# A nanobody against a Nocardiaceae single-stranded DNA-binding protein

A strand glutamate, with two arginines and a hydrophobic patch nearby, marks this site on a single-stranded DNA-binding protein from Nocardiaceae. All structures and binding outcomes here are computed, with no affinity measurements behind them.

Target: MAEAPDPDRENPAAYEVLSERDFALLVKDPDSAVGRKIVLFGVVTQFDAATGTRQFRADTGPIQLESAYAYNQNTAVEARDAALVADVVEDDVVKMYVEVGGSVSYDTQIGGRTTVPGVIVNMIEIVD

Starting nanobody: QVQLQESGGGLVQPGGSLRLSCAASGSTISGYALGWYRQPPGKQREWVATINADGGARYADSVKGRFAISRDNAKNTVYLQMNDLKPEDTAVYYCNARRLFKESWGQGTQVTVSS

This is the structural model for those sequences.
Amino acid sequence: MAEAPDPDRENPAAYEVLSERDFALLVKDPDSAVGRKIVLFGVVTQFDAATGTRQFRADTGPIQLESAYAYNQNTAVEARDAALVADVVEDDVVKMYVEVGGSVSYDTQIGGRTTVPGVIVNMIEIVD
Amino acid sequence: QVQLQESGGGLVQPGGSLRLSCAASGSTISGYALGWYRQPPGKQREWVATINADGGARYADSVKGRFAISRDNAKNTVYLQMNDLKPEDTAVYYCNARRLFKESWGQGTQVTVSS
């Protein structure tokens, strides 16, 4: 069943720019924030066959930073449409308009388990 | 996986009211964004209202002031109160629940507004 359009989904003005404090509070309990639309910046840390065609990992933050190494919030990302991220690769620095999707857990390569915030990308830009 | 079932649709005269219910099973709706969508005859499905996990609600311009979405996590149910109904509100109404990697739709309930 095709997903129905939400006119706010593609409207940048509908997305909150969070302070670092508000983002830290959101990340403590992402499940309580599911559905909120926010702006995130970050660097793509993994986008390959193991993550899938529209799913990737990024280190994120609520404000744009000068160094990709400064982003420190491991975040699971799903693009709403694979076409949105067709040109996105590992190490890209991105600005994303996202909907909070809750907490997600996955097994790590070394056998442990990690729980991180997850977001759904509705619009994305590769930035310098 | 959450399963959703709508109820409360029917035939109503213009200016009337209906309350739609959407009962969820299989998982709690806590931690989901919930929504109502509708498909008018011969048209594509359109967004009506969404309520976030924190209770924040948003509405399509065409229904603002007339419709109210609410959630009752204890009853695992989302509602749509529809007031001052108009013929253009005639549609199949669908309930939706969504979070990262998970989305569920109900089967729909018909609302017909006609004199």

Numbering is sequential along each chain, not by an antibody scheme. Each step applies swaps to the reference, the best binder so far.

## The CDR2 turn

Step 1 is D54L, at a CDR2 aspartate whose backbone hydrogen-bonds to that of target S32. With this swap, the binder is predicted to bind far less tightly. No reliable pose emerges. A backbone bond does not explain the side-chain preference, though aspartate may stabilize the turn.

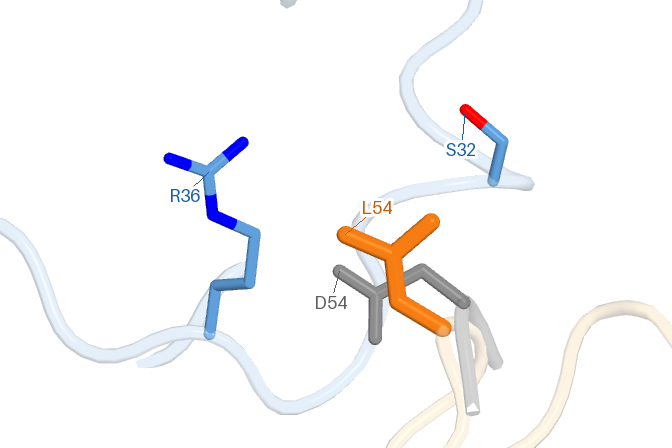
D54L near target S32 and R36, with the old side chain gray, the new one orange and target residues blue. These views use one predicted model apiece and draw its polar contacts as dashes; the text counts only contacts that most of the models share.

## The charged patches and CDR3

Consider step 2, S30R+R98Y. In CDR1, S30 has no lasting contact; in CDR3, R98 forms a salt bridge with target E99 but lies near target R9 and R80. Predicted binding improves greatly, and this becomes the reference. R30 pairs with target D29 and D31, while Y98 hydrogen-bonds to E99 and rests against target I120. Tyrosine plausibly keeps a polar link without the repulsion, although either swap could contribute.

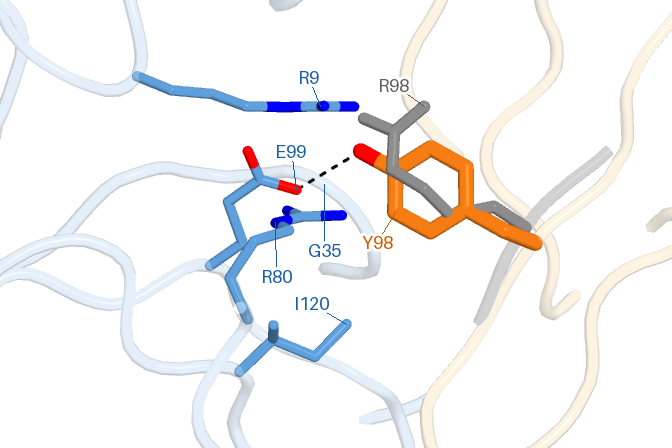
R98Y among target R9, R80, E99 and I120.

Step 3, R58Y+F101V, replaces a CDR2 arginine paired with target D6, though near target K37, and a CDR3 ring lying against target Q55, E78 and V104. The prediction: a much worse binder, with no dependable pose. Losing either the charge or the ring's broad surface could be responsible.

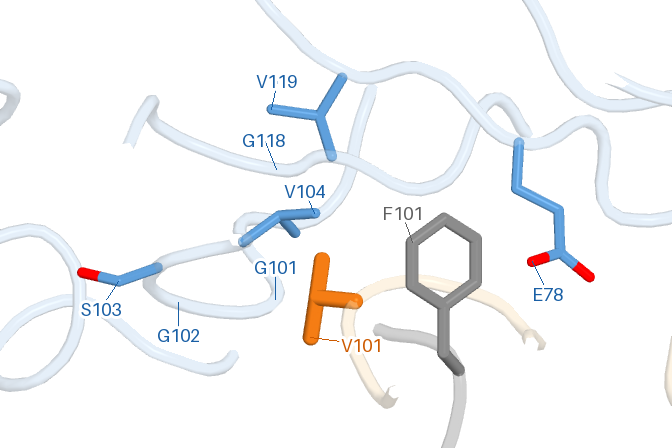
F101V near target E78, G101 and V104.

Step 4, R58I+Y98N, alters the binder's contacts with target D6, E99 and I120. When it is introduced into the reference, modelled binding is severely weakened. The complex is uncertain; isoleucine cannot form a salt bridge, and asparagine may be too short to replace tyrosine.

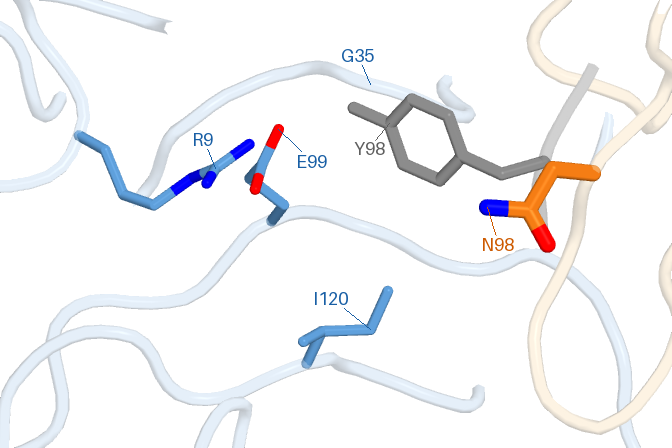
Y98N beside target E99 and I120.

Step 5, R30F+Y98G, replaces the partner of target D29 and D31 and the ring on target E99 and I120. With both swaps, the binder is expected to hold far less tightly. Its placement is unresolved, perhaps because a charge and a packing surface vanish together.

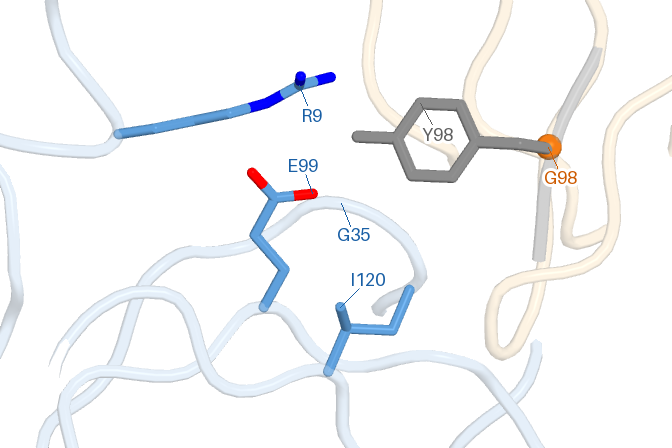
Y98G overlaid on the earlier pose, near target E99 and I120.

## The CDR loops along the target's strands

Consider step 6, A53R+E103K. A53 in CDR2 nestles against target S32 and V34, bonding to the V34 backbone; E103 in CDR3 sits near the like-charged target E3. Computed binding worsens sharply, leaving no trustworthy pose. Arginine may crowd the close backbone contact, masking any benefit from the charge reversal.

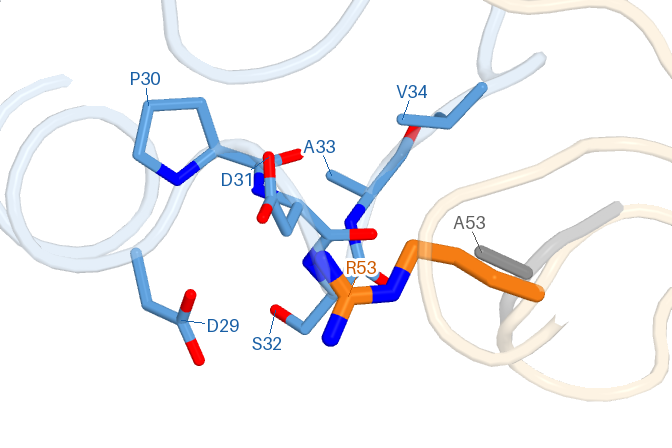
A53R overlaid on the earlier pose, near target D31, S32 and V34.

Step 7, F101P, removes the ring that covers target Q55, E78 and V104. The prediction: a far poorer binder, without a settled position. Proline offers less surface, constrains the loop and lacks a backbone NH, any of which could matter.

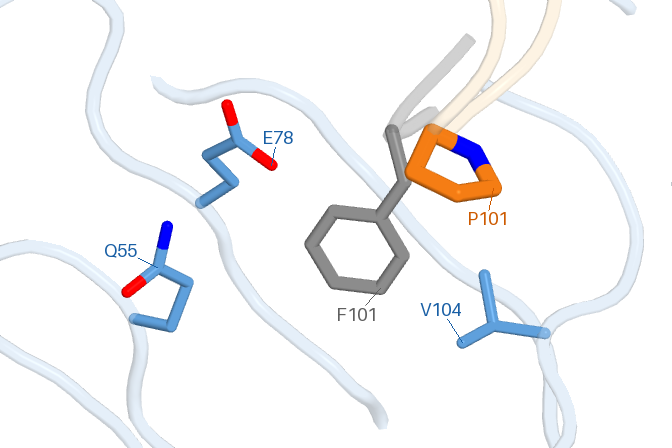
F101P facing target Q55, E78 and V104.

Step 8 is G31K+L100E. G31 in CDR1 only grazes target D31 and V34. L100 in CDR3 contacts target A76, E78, G101, V104, G118 and I120, with a backbone bond to G101. When the pair is introduced, predicted binding is greatly weakened, and no convincing complex forms. A carboxylate in a largely nonpolar pocket beside E78 is a plausible cause.

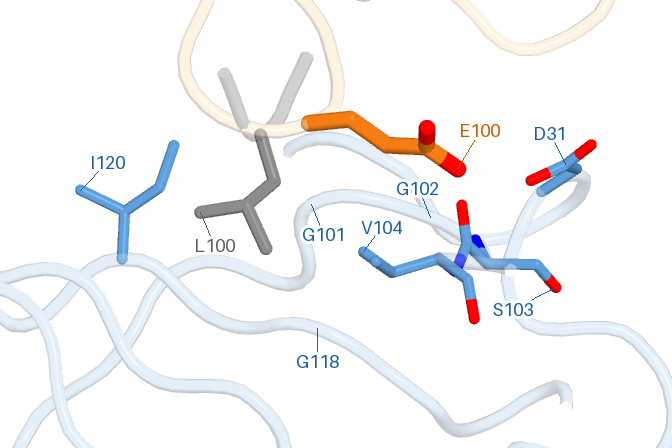
L100E overlaid on the earlier pose, near target G101, V104 and I120.

Step 9, N52L+D54W, changes CDR2 residues that now touch target G35 and R36, respectively. With these swaps, the modelled binder holds much less tightly and has no clear pose. As in step 1, hydrophobic bulk may disturb a polar turn.

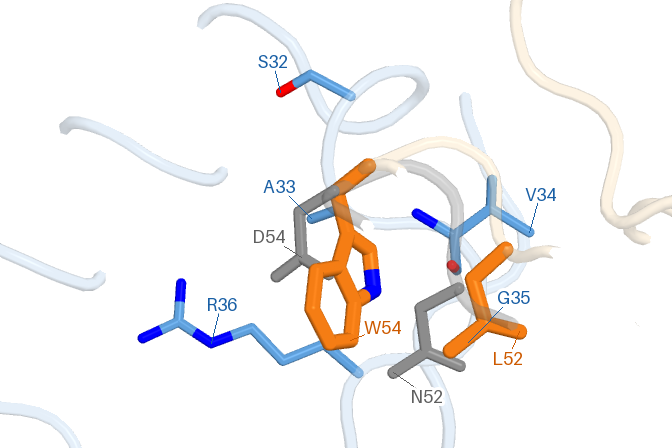
N52L+D54W along target S32 through R36.

## CDR1 and the target's aspartates

Consider step 10, R30S+G31K, in which R30 starts out paired with target D29 and D31, and G31 skims target D31 and V34. Predicted binding improves, and the reference takes both swaps. S30 hardly reaches D31, but K31 lies against it and forms a salt bridge. Framework R45 also gains backbone bonds to target A2 and A4. Position 31 may present the positive charge better, and lysine's tolerance here points to L100E as the problem in step 8.

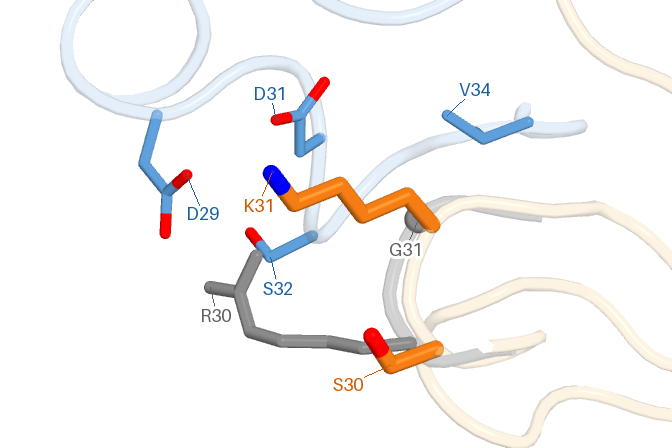
R30S+G31K beside target D29, D31 and V34.

## Around the target's strand glutamate

Step 11, Y98F, removes just the hydroxyl from the tyrosine that bonds to target E99 and contacts E99 and I120. The prediction: a worse binder. F98 merely brushes target V34, G35 and E99, while binder R45 loses its bond to target A2 and binder R58 its packing on target D8. The hydroxyl probably anchors the ring.

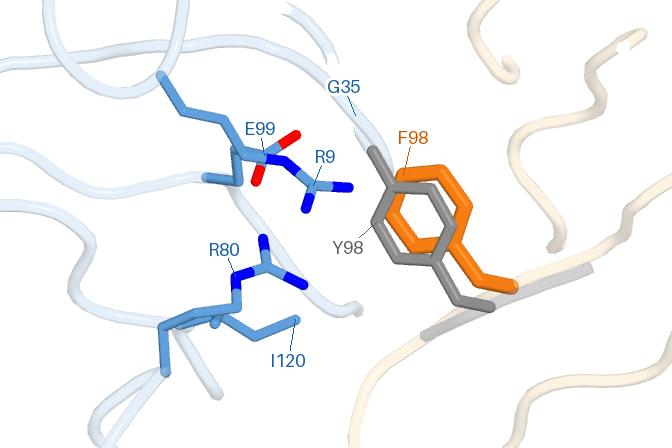
Y98F near target G35, E99 and I120.

Step 12 is R58Y+Y98R. R58 now bridges target D6 and D8, and Y98 engages target E99 and I120. When both swaps enter the reference, computed binding falls steeply and the pose is indeterminate. The pair removes an aspartate partner and may revive repulsion from target R9 and R80.

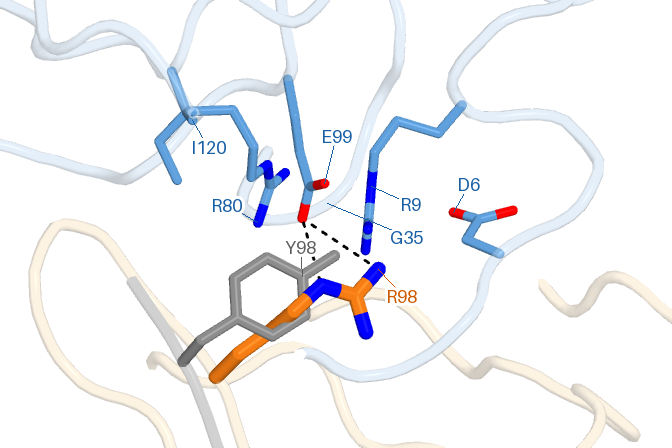
Y98R among target R9, R80, E99 and I120.

## The CDR3 tip and its supports

Step 13 is R99H+F101L. Binder R99 pairs with target D31 and bonds to the target S103 backbone; F101 covers target Q55, E78 and V104, with a backbone bond to E78. With these swaps, the binder is predicted to bind far more loosely, in no well-defined pose. Histidine is shorter and mostly neutral, and leucine lacks a flat face; either could be costly.

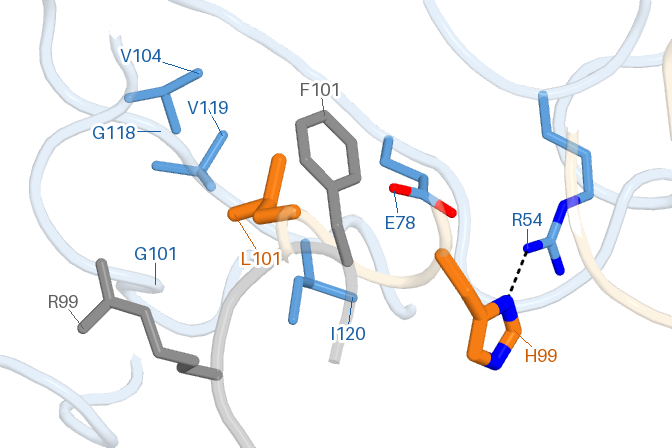
R99H+F101L near target E78, G101 and V104.

Consider step 14, R58S+Y98V, which shortens the partners of target D6 and D8 and of target E99 and I120. Expected binding deteriorates greatly, without a credible pose. Neither replacement is likely to span the original gap.

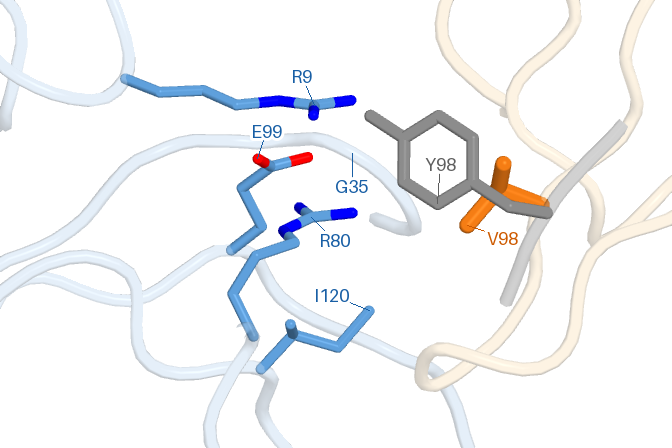
Y98V overlaid on the earlier pose, near target E99 and I120.

Step 15, L100I, reshapes a residue that now contacts target G101, V104, G118 and V119 and bonds to the G101 backbone. The prediction: a better binder, which becomes the reference. I100 keeps these contacts and adds target E78, although binder R45 loses its bond to target A2. Branching nearer the backbone may favor an extended conformation and fit the pocket better.

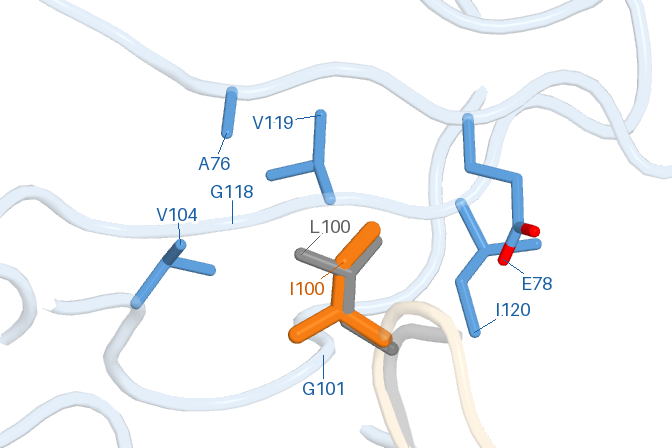
L100I among target E78, G101, V104, G118 and V119.

Step 16, K31P+F101A, replaces the lysine paired with target D31 and the ring on target Q55, A76, E78 and V104. When they are introduced, modelled binding is much weakened. Neither new residue keeps a consistent contact, and binder R58 lets go of target D8, suggesting that the loosening spreads.

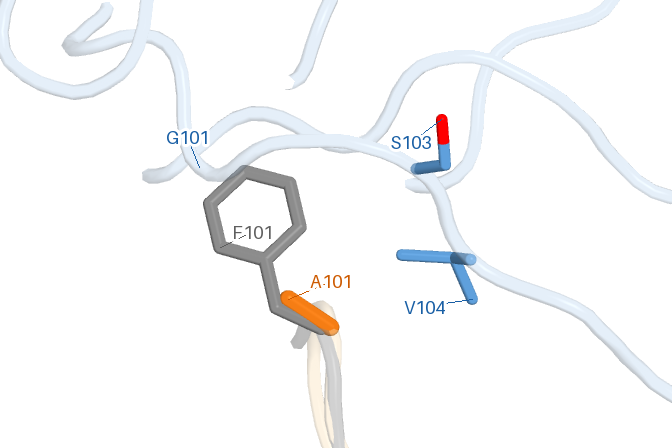
F101A near target G101, S103 and V104, with the old binder overlaid on the new pose.

Step 17 is K31R+I100K. K31 pairs with target D31, and I100 sits among target E78, G101, V104, G118 and V119. With both swaps, predicted binding is far weaker and the pose uncertain. Since arginine conserves the charge, burying a lysine is the likelier cause, though it is not tested alone.

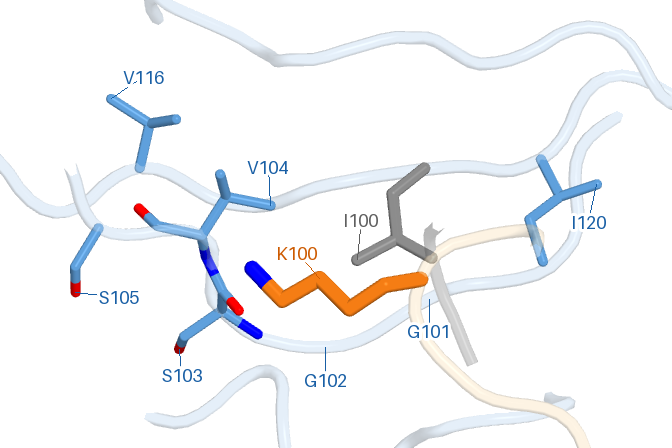
I100K overlaid on the earlier pose, near target G101, V104 and I120.

## The whole interface

The best design carries G31K+R98Y+L100I. Its interface is confidently modelled, and it is predicted to bind far better than the start.

Final nanobody: QVQLQESGGGLVQPGGSLRLSCAASGSTISKYALGWYRQPPGKQREWVATINADGGARYADSVKGRFAISRDNAKNTVYLQMNDLKPEDTAVYYCNAYRIFKESWGQGTQVTVSS

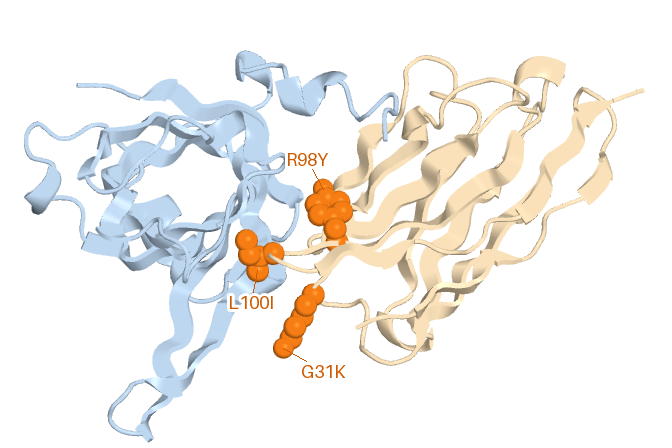
The final complex, with the target pale blue, the binder pale orange and changed side chains as orange spheres.

The predictions favor a binder built around CDR3: tyrosine at 98 to bond with target E99 and cover I120, a branched hydrophobe at 100, preferably isoleucine, and phenylalanine at 101 against target E78 and V104. Positive side chains meet the target's aspartates, with binder K31 and R99 on D31 and binder R58 on D6 and D8. CDR2 appears to need small or polar residues at 52 to 54.

They disfavor losing the hydroxyl at binder position 98, placing leucine at 54 or placing proline at 101. On the weaker evidence of paired swaps, they also argue against a charge at 100, bulk at 53, a smaller side chain at 101 and the removal of either arginine at 58 or 99.